# Editing a minibinder against a Bacillus Rieske domain-containing protein

Target, a Rieske domain-containing protein from Bacillus (possibly a single domain of it): MNRQDFFKEMRKGLFSTIRTVSEPFVDEEIEKLEKTADSMLGIRWMFVCQMDTEFSKVNEYFINGKPIYIIHANGNMRALSGICPSCSNLLNLSNLLLTCKCFNCSKDYNFQTESGNLAFEELPILLKSGGYYIGLKR

Starting design, an 86-residue minibinder: MKTIFEFEKDGLKVTTTLMDKDVARIFIEIGDNPEDYYSIWATKKQAERMIASGLSLLSEMKKPGFKNPPQLKRLVKIGLDLFLAQ

In silico complex, binder last:
């Protein structure tokens, strides 16, 4: 289970339990419970972009002092940290080659061939009212 | 956010921007296709070294005997290669 799946499963399990017990409550009380669960897991949700954004295969954003990649393929969305998990250096993108590389470790990944030796830290991504959000640990 | 260096010639555009106090982005656009780019992230120290290398190259270009404009692209590439070899 990767990090994104772990957060999604924990959040889903908590919300399912809350929703079952609190089903007669209004929607705004449910949202308050969801915020409380996210706070207990130590997740801060950061806005990335609007729902109607036209995505390329690789999309780069600068959020909370770091580059973030949104990968869009076949209707699926993944969020990846732009920080090398091995050395904490900033990752570098060639959108011409669809390749991301850590120049310190010399590890790379090609988003088109889906191959390489660079392992990314995956980040949770959600579609909420207002657009797409990523989850960052506090 | 502050642009600290811009260069554009012959379909190559390089823009260096301080994104915050510690992080710079060197954005390299190639040709007219907006999808054809490199995004290079550097600490402020690494970006300052890149600018210093660029200033050194410009100083060499002003000396008598530098008469070959195609070498400008080569000199910029040498600067980028030196920066990226960190």
């Amino acid at each position: 289970m990767n990090r994104q799946d772990f957060f999604k499963e924990m959040r889903k399990g908590l919300f399912s339990t809350i929703r079952t017990v609190s089903e007669p409550f209004v929607d705004e009380e449910i949202e308050k419970l969801e915020k409380t669960a996210d706070s207990m897991l130590g997740i801060r949700w950061m806005f990335v972009c609007q729902m109607d954004t036209e995505f390329s295969k690789v999309n780069e954003y600068f959020i909370n002092g770091k580059p973030i990649y949104i990968i869009h393929a076949n209707g699926n969305m993944r969020a990846l940290s732009g920080i090398c998990p091995s050395c904490s250096n900033l990752l570098n993108l060639s959108n011409l080659l669809l390749t991301c590389k850590c120049f310190n470790c010399s590890k790379d990944y090609n988003f088109q061939t889906e191959s390489g030796n660079l392992a990314f830290e995956e980040l949770p991504i959600l579609l909420k009212s207002g657009g797409y959000y990523i989850g960052l640990k506090r | 956010m502050k642009t600290i260096f811009e260069f554009e010639k012959d379909g190559l555009k390089v823009t260096t921007t301080l994104m915050d106090k510690d992080v710079a982005r060197i954005f390299i656009e190639i040709g007219d296709n907006p999808e054809d780019y490199y995004s290079i992230w550097a600490t402020k120290k690494q970006a300052e070294r890149m600018i210093a290398s660029g200033l050194s190259l410009l100083s060499e270009m002003k000396k008598p005997g530098f008469k070959n404009p195609p070498q400008l692209k080569r000199l910029v590439k040498i600067g980028l290669d030196l920066f990226l070899a960190q």

All structures and outcomes here came from computation, and no assay had a say in them.

## Round 1: Trp41→Leu

Replacing the binder's Trp41 with leucine made the design far less likely to bind, by the model. From the fourth strand, the tryptophan had hydrogen-bonded to the target's Glu60 and packed against Glu60, Phe62, Pro67 and Leu90, while its backbone bonded to Asn92. The variant had no reliable predicted placement on the target. Leucine is hydrophobic too, but it lacks both the broad indole ring and its NH donor, and this site probably needed one or both.

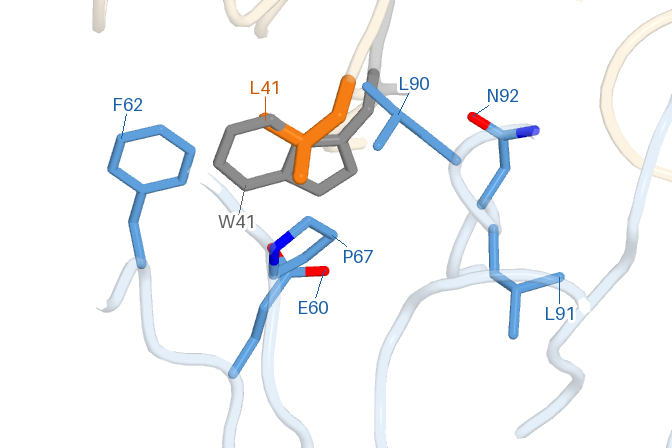
Trp41→Leu laid onto the earlier pose near the target's Glu60, Phe62, Pro67 and Leu90, with the old side chain gray, the new one orange and target residues blue. Each close-up shows one of several predicted models, with close polar atoms joined by dashes; some don't hold up in repeat predictions, and the text doesn't count them.

## Round 2: Asp36→Glu

With Asp36→Glu, the modelled likelihood of binding fell steeply. The binder's Asp36, at the start of the fourth strand, had rested against the target's Leu96, and the variant could not be docked with confidence. Glutamate keeps the charge and adds just one methylene group, so that lone contact did little to explain such a large loss. The starting design was retained.

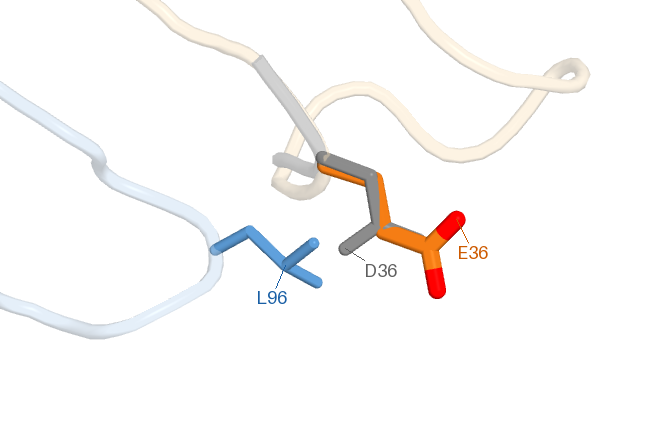
Asp36→Glu beside the target's Leu96.

## Round 3: Tyr37→Gly

The model judged Tyr37→Gly much less likely to bind. The binder's Tyr37 had packed on the target's Leu93 and Asn95 and formed backbone-to-backbone hydrogen bonds with Asn95 and Leu96. With glycine, no dependable complex emerged. Glycine removes the packing surface and is a poor strand former, so it may also have loosened the backbone that paired with the target.

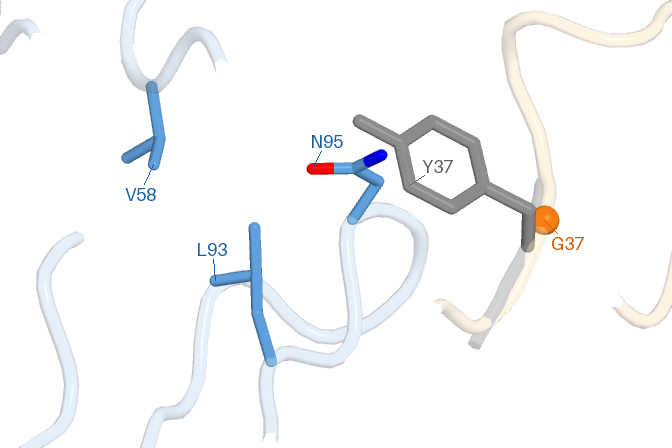
Tyr37→Gly with the target's Val58, Leu93 and Asn95.

## Round 4: Met61→Tyr

Met61→Tyr, in the binder's second helix, gave a design more likely to bind, by the model, and it became the best design so far. Neither side chain touched the target consistently. Elsewhere, the binder's Ile30 gained packing on the target's Leu96, but Tyr37 lost its backbone bond to Leu96, Ile40 lost contact with Phe103, and Trp41 stopped packing on Glu60. These shifts offered no clear reason for the gain.

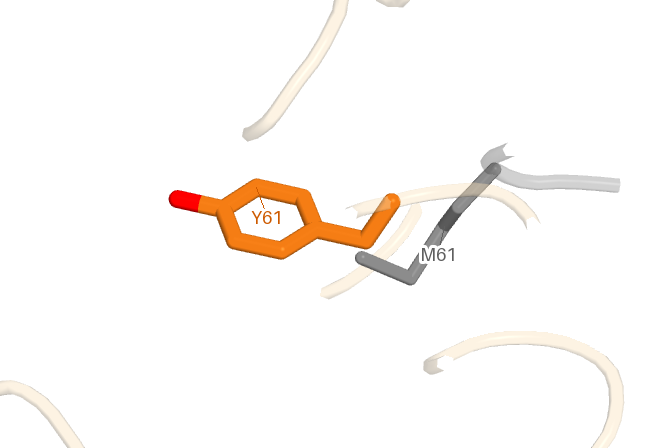
Met61→Tyr, with the old binder laid onto the new pose and no target residue close enough to draw.

## Round 5: Glu35→Lys and Tyr37→Ser

Together, Glu35→Lys and Tyr37→Ser left the binder far less likely to bind in the prediction. Its loop residue Glu35 had hydrogen-bonded to the target's Ser56 and Asn95, and Tyr37 had lain against Leu93 and Asn95. The variant found no convincing position. Losing the aromatic ring was a plausible cause, given round 3, but the charge reversal could not be assessed separately.

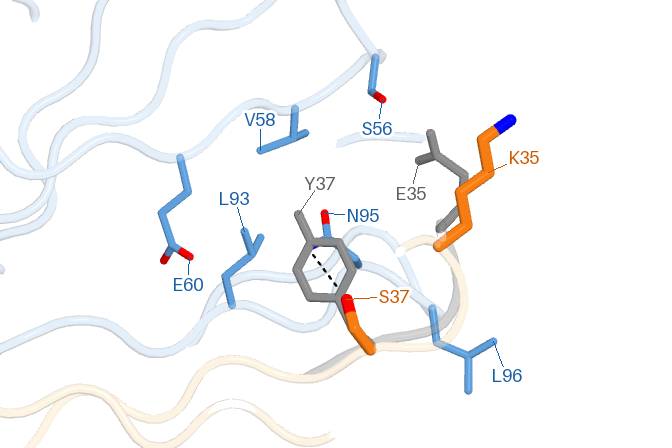
Glu35→Lys and Tyr37→Ser near the target's Ser56, Leu93 and Asn95.

## Round 6: Met19→Leu

Binding became much less likely, according to the model, after Met19→Leu. The binder's Met19 had reached from the second strand to the target's Phe62, whereas the leucine variant yielded no trustworthy pose. Methionine is unbranched and flexible, and its sulfur interacts well with aromatic rings. Leucine, although similar in size, may have been unable to adopt the same fit.

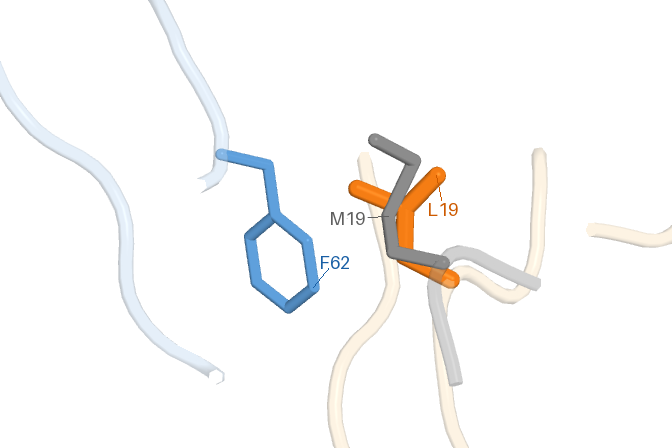
Met19→Leu next to the target's Phe62.

## Round 7: Tyr37→Glu and Ala42→Tyr

The pair Tyr37→Glu and Ala42→Tyr sharply lowered the predicted chance of binding. In the binder's fourth strand, Tyr37 had covered the target's Leu93 and Asn95, while Ala42 had only grazed Leu90. The model could not place the variant reliably. A charge beside Leu93 or a bulky ring in place of alanine could each have been responsible. The design from round 4 stayed in place.

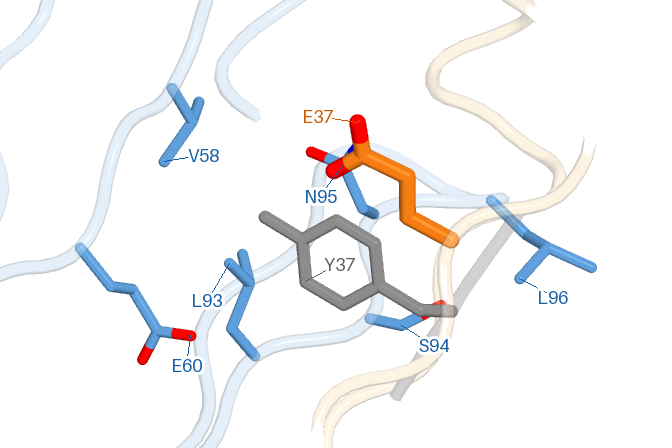
Tyr37→Glu laid onto the earlier pose, near the target's Val58, Leu93 and Asn95.

## Round 8: Glu35→Asp

Shortening the binder's Glu35 to aspartate left it about as likely to bind, by the model, and the edit was not kept. The side-chain hydrogen bonds to the target's Ser56 and Asn95 disappeared, while the backbone bond to Asn95 survived. Those side-chain bonds apparently added little, as is common in exposed loops where water competes for the same partners.

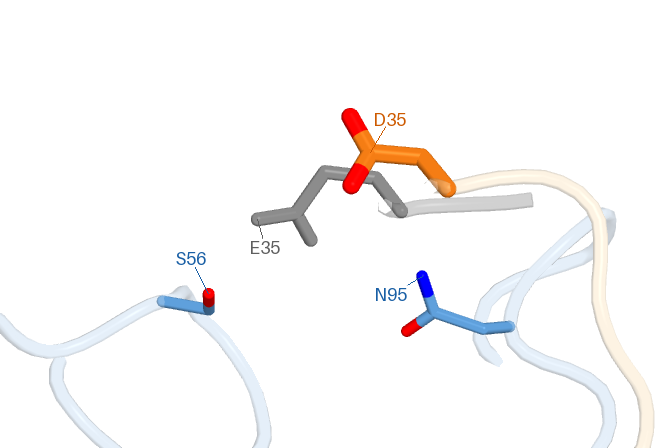
Glu35→Asp with the target's Ser56 and Asn95.

## Round 9: Leu57→Pro

Leu57→Pro raised the modelled likelihood of binding and joined Tyr61 in the best design so far. Leucine, in the binder's second helix, had made no lasting target contact, but proline packed on the target's Phe103. The binder's Val23 and Thr43 also picked up packing on Leu90, and Gln46 on Asn89, while Ile30 left Leu96 and Leu84 left Phe103.

Proline often disrupts helices, yet its ring sits well against aromatic side chains. The gain may have come from that contact, from a reshaped helix that seated the binder differently, or from both.

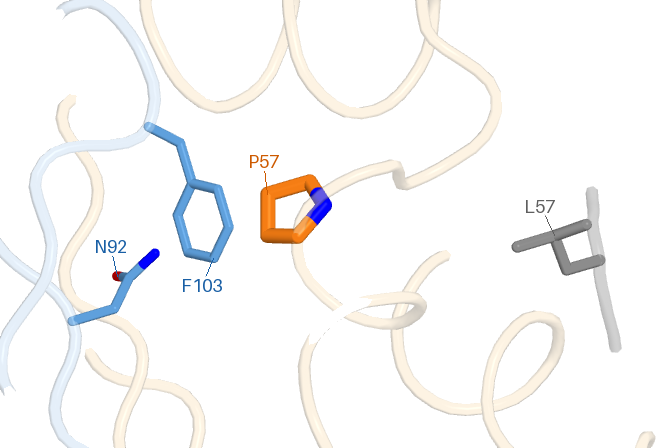
Leu57→Pro near the target's Asn92 and Phe103, with the old binder laid onto the new pose.

## Round 10: Tyr61→Thr

The model found Tyr61→Thr neither clearly more nor clearly less likely to bind. The binder's Tyr61 had only brushed the target's Ser94, and threonine packed against that residue. At this stage the aromatic ring seemed to contribute little directly, so a small side chain could stand in for it. Tyrosine was carried forward.

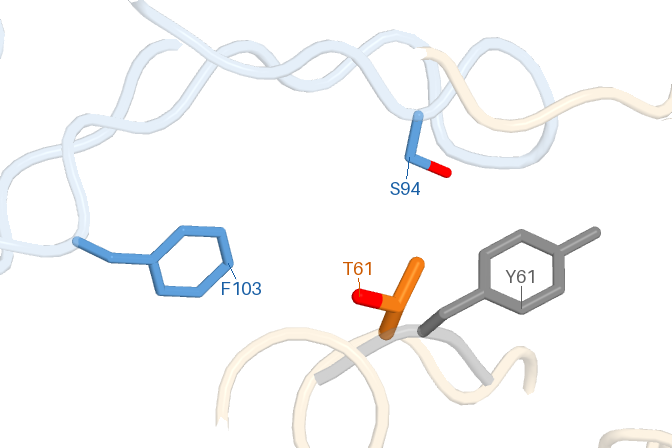
Tyr61→Thr with the target's Ser94 and Phe103.

## Round 11: Ser39→Val

Ser39→Val produced a design far less likely to bind, by the model. In the middle of the fourth strand, the binder's Ser39 had hydrogen-bonded to the target's Glu60 and paired its backbone with Leu93. No credible pose remained with valine. Although valine favors strands, it has no hydroxyl to offer a carboxylate, and its branched side chain may have crowded Glu60.

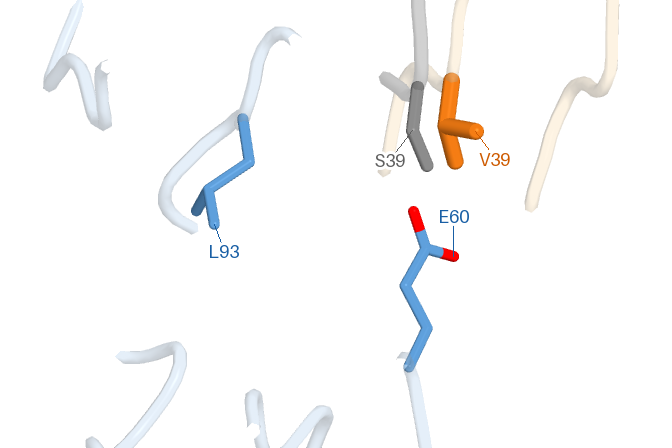
Ser39→Val beside the target's Glu60 and Leu93.

## Round 12: Tyr38→Phe and Trp41→Arg

Combining Tyr38→Phe with Trp41→Arg made predicted binding much less likely. The binder's Tyr38 had packed on the target's Leu93 and Ser94, and phenylalanine kept only Ser94. Arg41 preserved the tryptophan's contacts with Glu60, Pro67, Leu90 and Asn92, formed a salt bridge with Glu60, and bonded to the backbone of the target's Tyr61. However, it no longer touched Phe62.

The new polar contacts were thus not enough to sustain this variant. As with leucine in round 1, losing the indole may have been costly, though the edit at binder position 38 could have shared the blame.

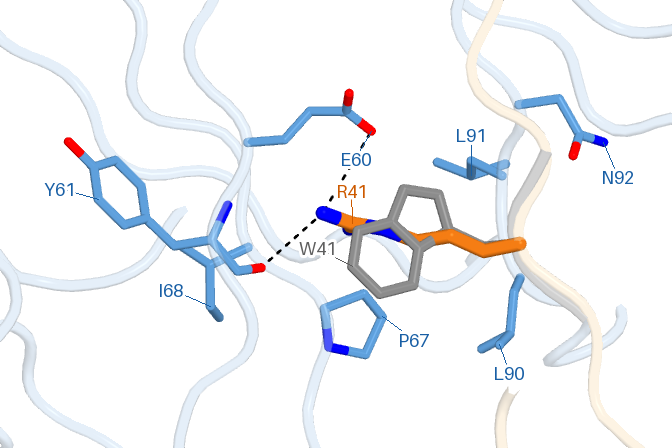
Trp41→Arg among the target's Glu60, Tyr61, Pro67, Leu90 and Asn92.

## Round 13: Glu35→Arg

Reversing the charge with Glu35→Arg left the modelled chance of binding essentially unchanged, and glutamate was retained. In the best design so far, the binder's Glu35 held the target's Asn95 only through its backbone, and arginine did the same. Since both aspartate and arginine were tolerated, the loss in round 5 more probably arose from Tyr37→Ser, although lysine was never tested alone.

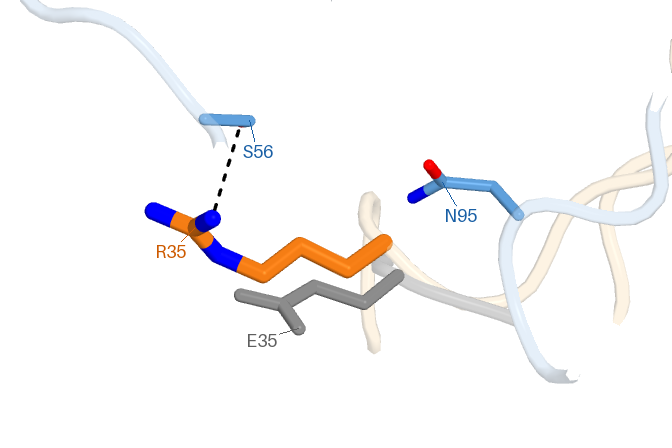
Glu35→Arg near the target's Ser56 and Asn95.

## Round 14: Thr43→Glu and Gln46→Asn

By the model, Thr43→Glu with Gln46→Asn was far less likely to bind. Binder position 43, in a loop, packed on the target's Leu90 both before and after. Gln46, in the binder's first helix, had packed on Asn89 and Leu90 and bonded to the Leu90 backbone, whereas asparagine made only a hydrogen bond to Asn89. The shorter amide may have fallen short of Leu90, or the new charge may have sat poorly beside that leucine. The round could not distinguish the two.

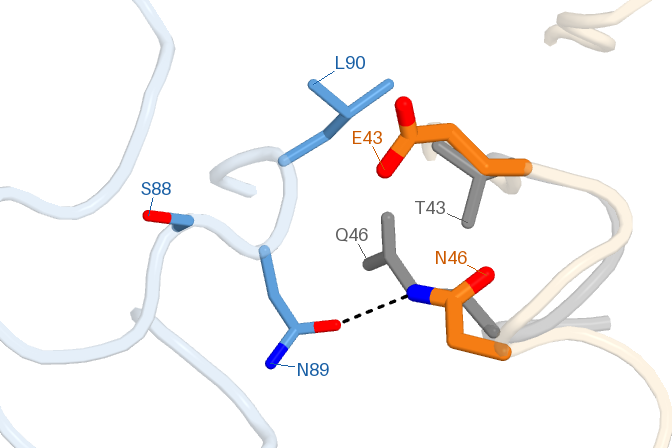
Thr43→Glu and Gln46→Asn by the target's Ser88, Asn89 and Leu90.

## Round 15: Lys77→Ser and Gln86→Asn

Lys77→Ser and Gln86→Asn together made the design more likely to bind in the model, and both entered the best design so far. Position 77 lay in the binder's third helix and position 86 at its C-terminus. Neither had a stable contact with the target before or after, so the contacts did not account for the gain, and neither edit could be credited alone.

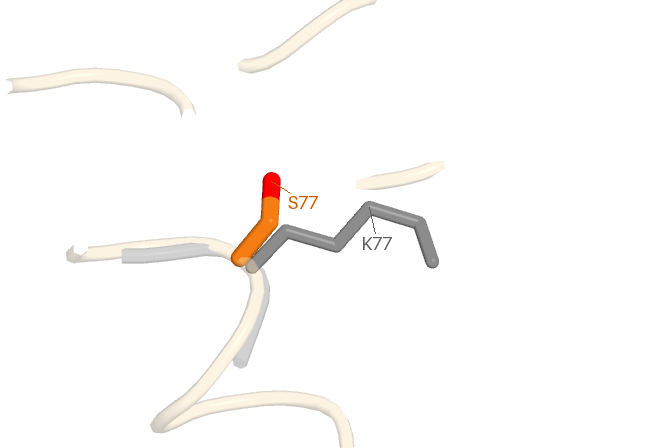
Lys77→Ser, with no target residue close enough to draw.

## Round 16: Lys62→Glu

The predicted likelihood of binding rose with Lys62→Glu, which was added to the best design so far. The binder's Lys62, in the loop after the second helix, had made glancing contact with the target's Leu97, and glutamate made no persistent contact. Its neighbor Lys63 moved from the target's Leu96 to Leu97. The benefit was probably indirect, perhaps through altered local charge or a resettling of the loop.

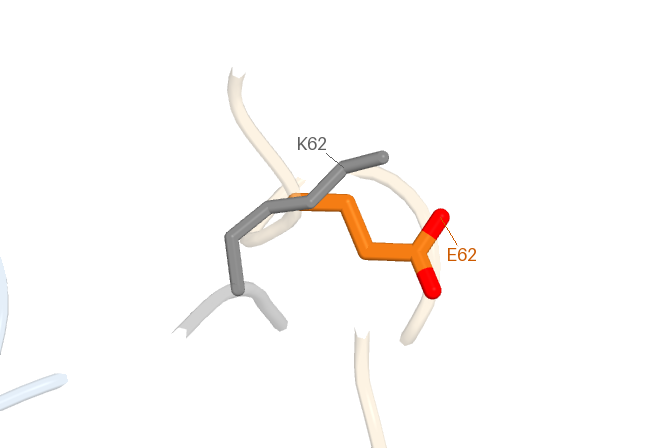
Lys62→Glu, with no target residue near enough to be shown.

## Round 17: Met19→Ala

Trimming the binder's Met19 to alanine made it less likely to bind, by the model. Alanine still touched the target's Phe62, but a methyl group offers much less surface than methionine. The result suggested that the extent of this contact mattered, and methionine stayed.

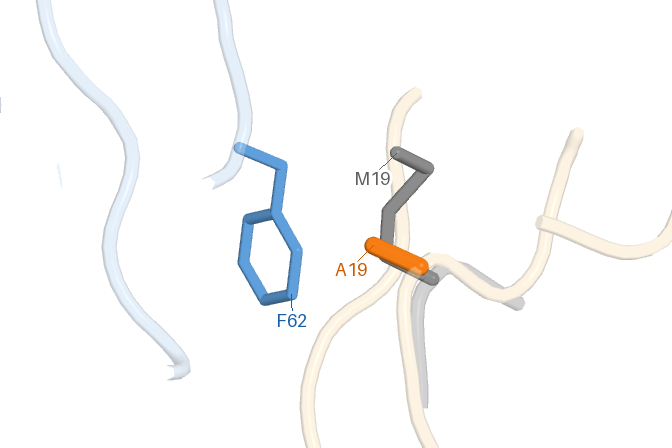
Met19→Ala beside the target's Phe62.

## Round 18: Met19→Val

Met19→Val lowered the computed chance of binding and was set aside. Valine, like methionine, packed on the target's Phe62, but it is short and branched. Leucine, alanine and valine had now all fallen behind at this binder position, which suggested that Phe62 was best served by methionine's reach and flexibility, and that hydrophobicity alone was insufficient.

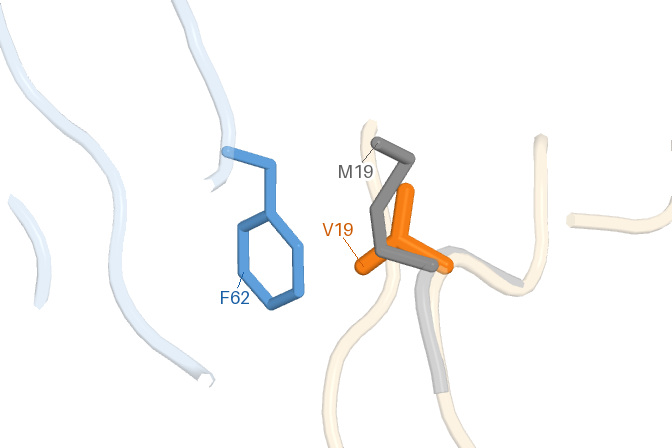
Met19→Val against the target's Phe62.

## Round 19: Val23→Tyr and Tyr61→Ile

With Val23→Tyr and Tyr61→Ile, the model rated binding far less likely. In the binder's third strand, Tyr23 kept valine's contacts with the target's Phe62 and Leu90 and added Pro67. The larger change came at binder position 61. By now, Tyr61 bonded to the backbone of the target's Asn92 and packed on Leu93, Ser94, Leu97, Lys101 and Phe103, while isoleucine held none of these.

Nearby, the binder's Glu60 gained contact with the target's Phe103 and Lys63 returned from Leu97 to Leu96, while Tyr38 and Phe66 lost Leu96. Tyr61 had been replaceable in round 10, when it scarcely reached the target, but may have become important once it settled into this patch. Crowding by Tyr23 remained another possible cause.

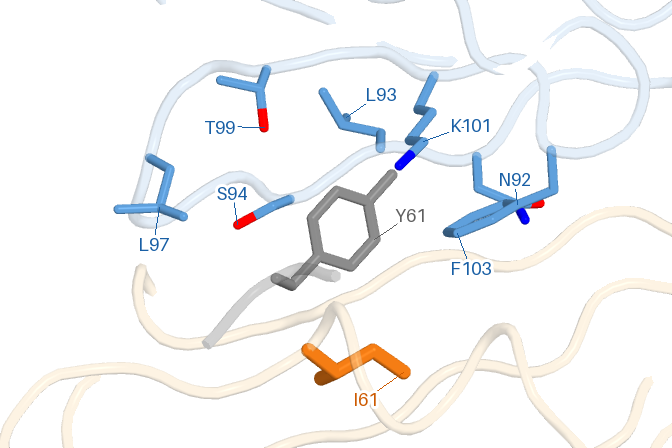
Tyr61→Ile with the target's Asn92, Leu93, Ser94, Leu97, Lys101 and Phe103.

## The final design

The best design overall was the one from round 16, carrying Leu57→Pro, Met61→Tyr, Lys62→Glu, Lys77→Ser and Gln86→Asn. By the model, it was far more likely to bind than the starting design, and its interface was predicted with confidence.

Final sequence: MKTIFEFEKDGLKVTTTLMDKDVARIFIEIGDNPEDYYSIWATKKQAERMIASGLSPLSEYEKPGFKNPPQLKRLVSIGLDLFLAN

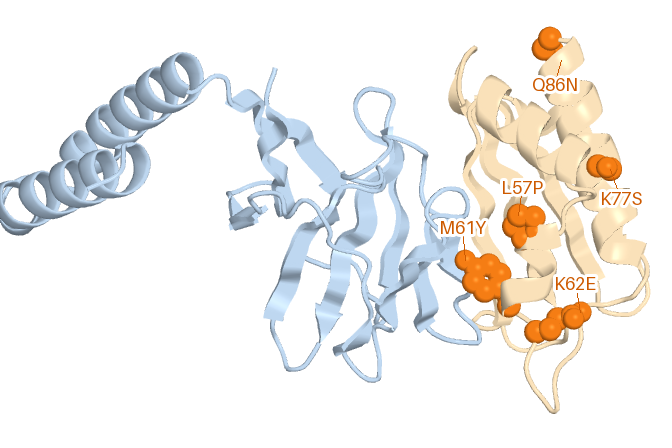
The final complex, with the target pale blue, the binder pale orange and the side chains that differ from the start as orange spheres.

## What this target wants from a binder

The predictions favored a binder strand paired with the target's backbone at Leu93 and Asn95. Along that strand, they preferred an aromatic Tyr37 over the target's Leu93, a small hydroxyl-bearing Ser39 facing its Glu60, and Trp41 to bond with Glu60 while covering Phe62, Pro67 and Leu90. The binder's Arg25 added a salt bridge to Glu60, though it was never varied. At the edges, the model favored a long, flexible Met19 against the target's Phe62, and Thr43 with Gln46 around Leu90.

A further patch, from the target's Leu97 to Phe103, was met by the binder's second helix and the following loop. Pro57 rested on Phe103, Tyr61 spread across the patch, and the binder's Glu60 formed a salt bridge with the target's Lys101.

The predictions argued against removing the rings at binder positions 37 and 41, replacing the hydroxyl at 39 with a branched hydrocarbon, shortening or branching Met19, or even lengthening Asp36. Position 35 tolerated either charge. Every retained edit fell at a position that had little or no target contact beforehand, so the model favored preserving the central strand and refining the residues outside it.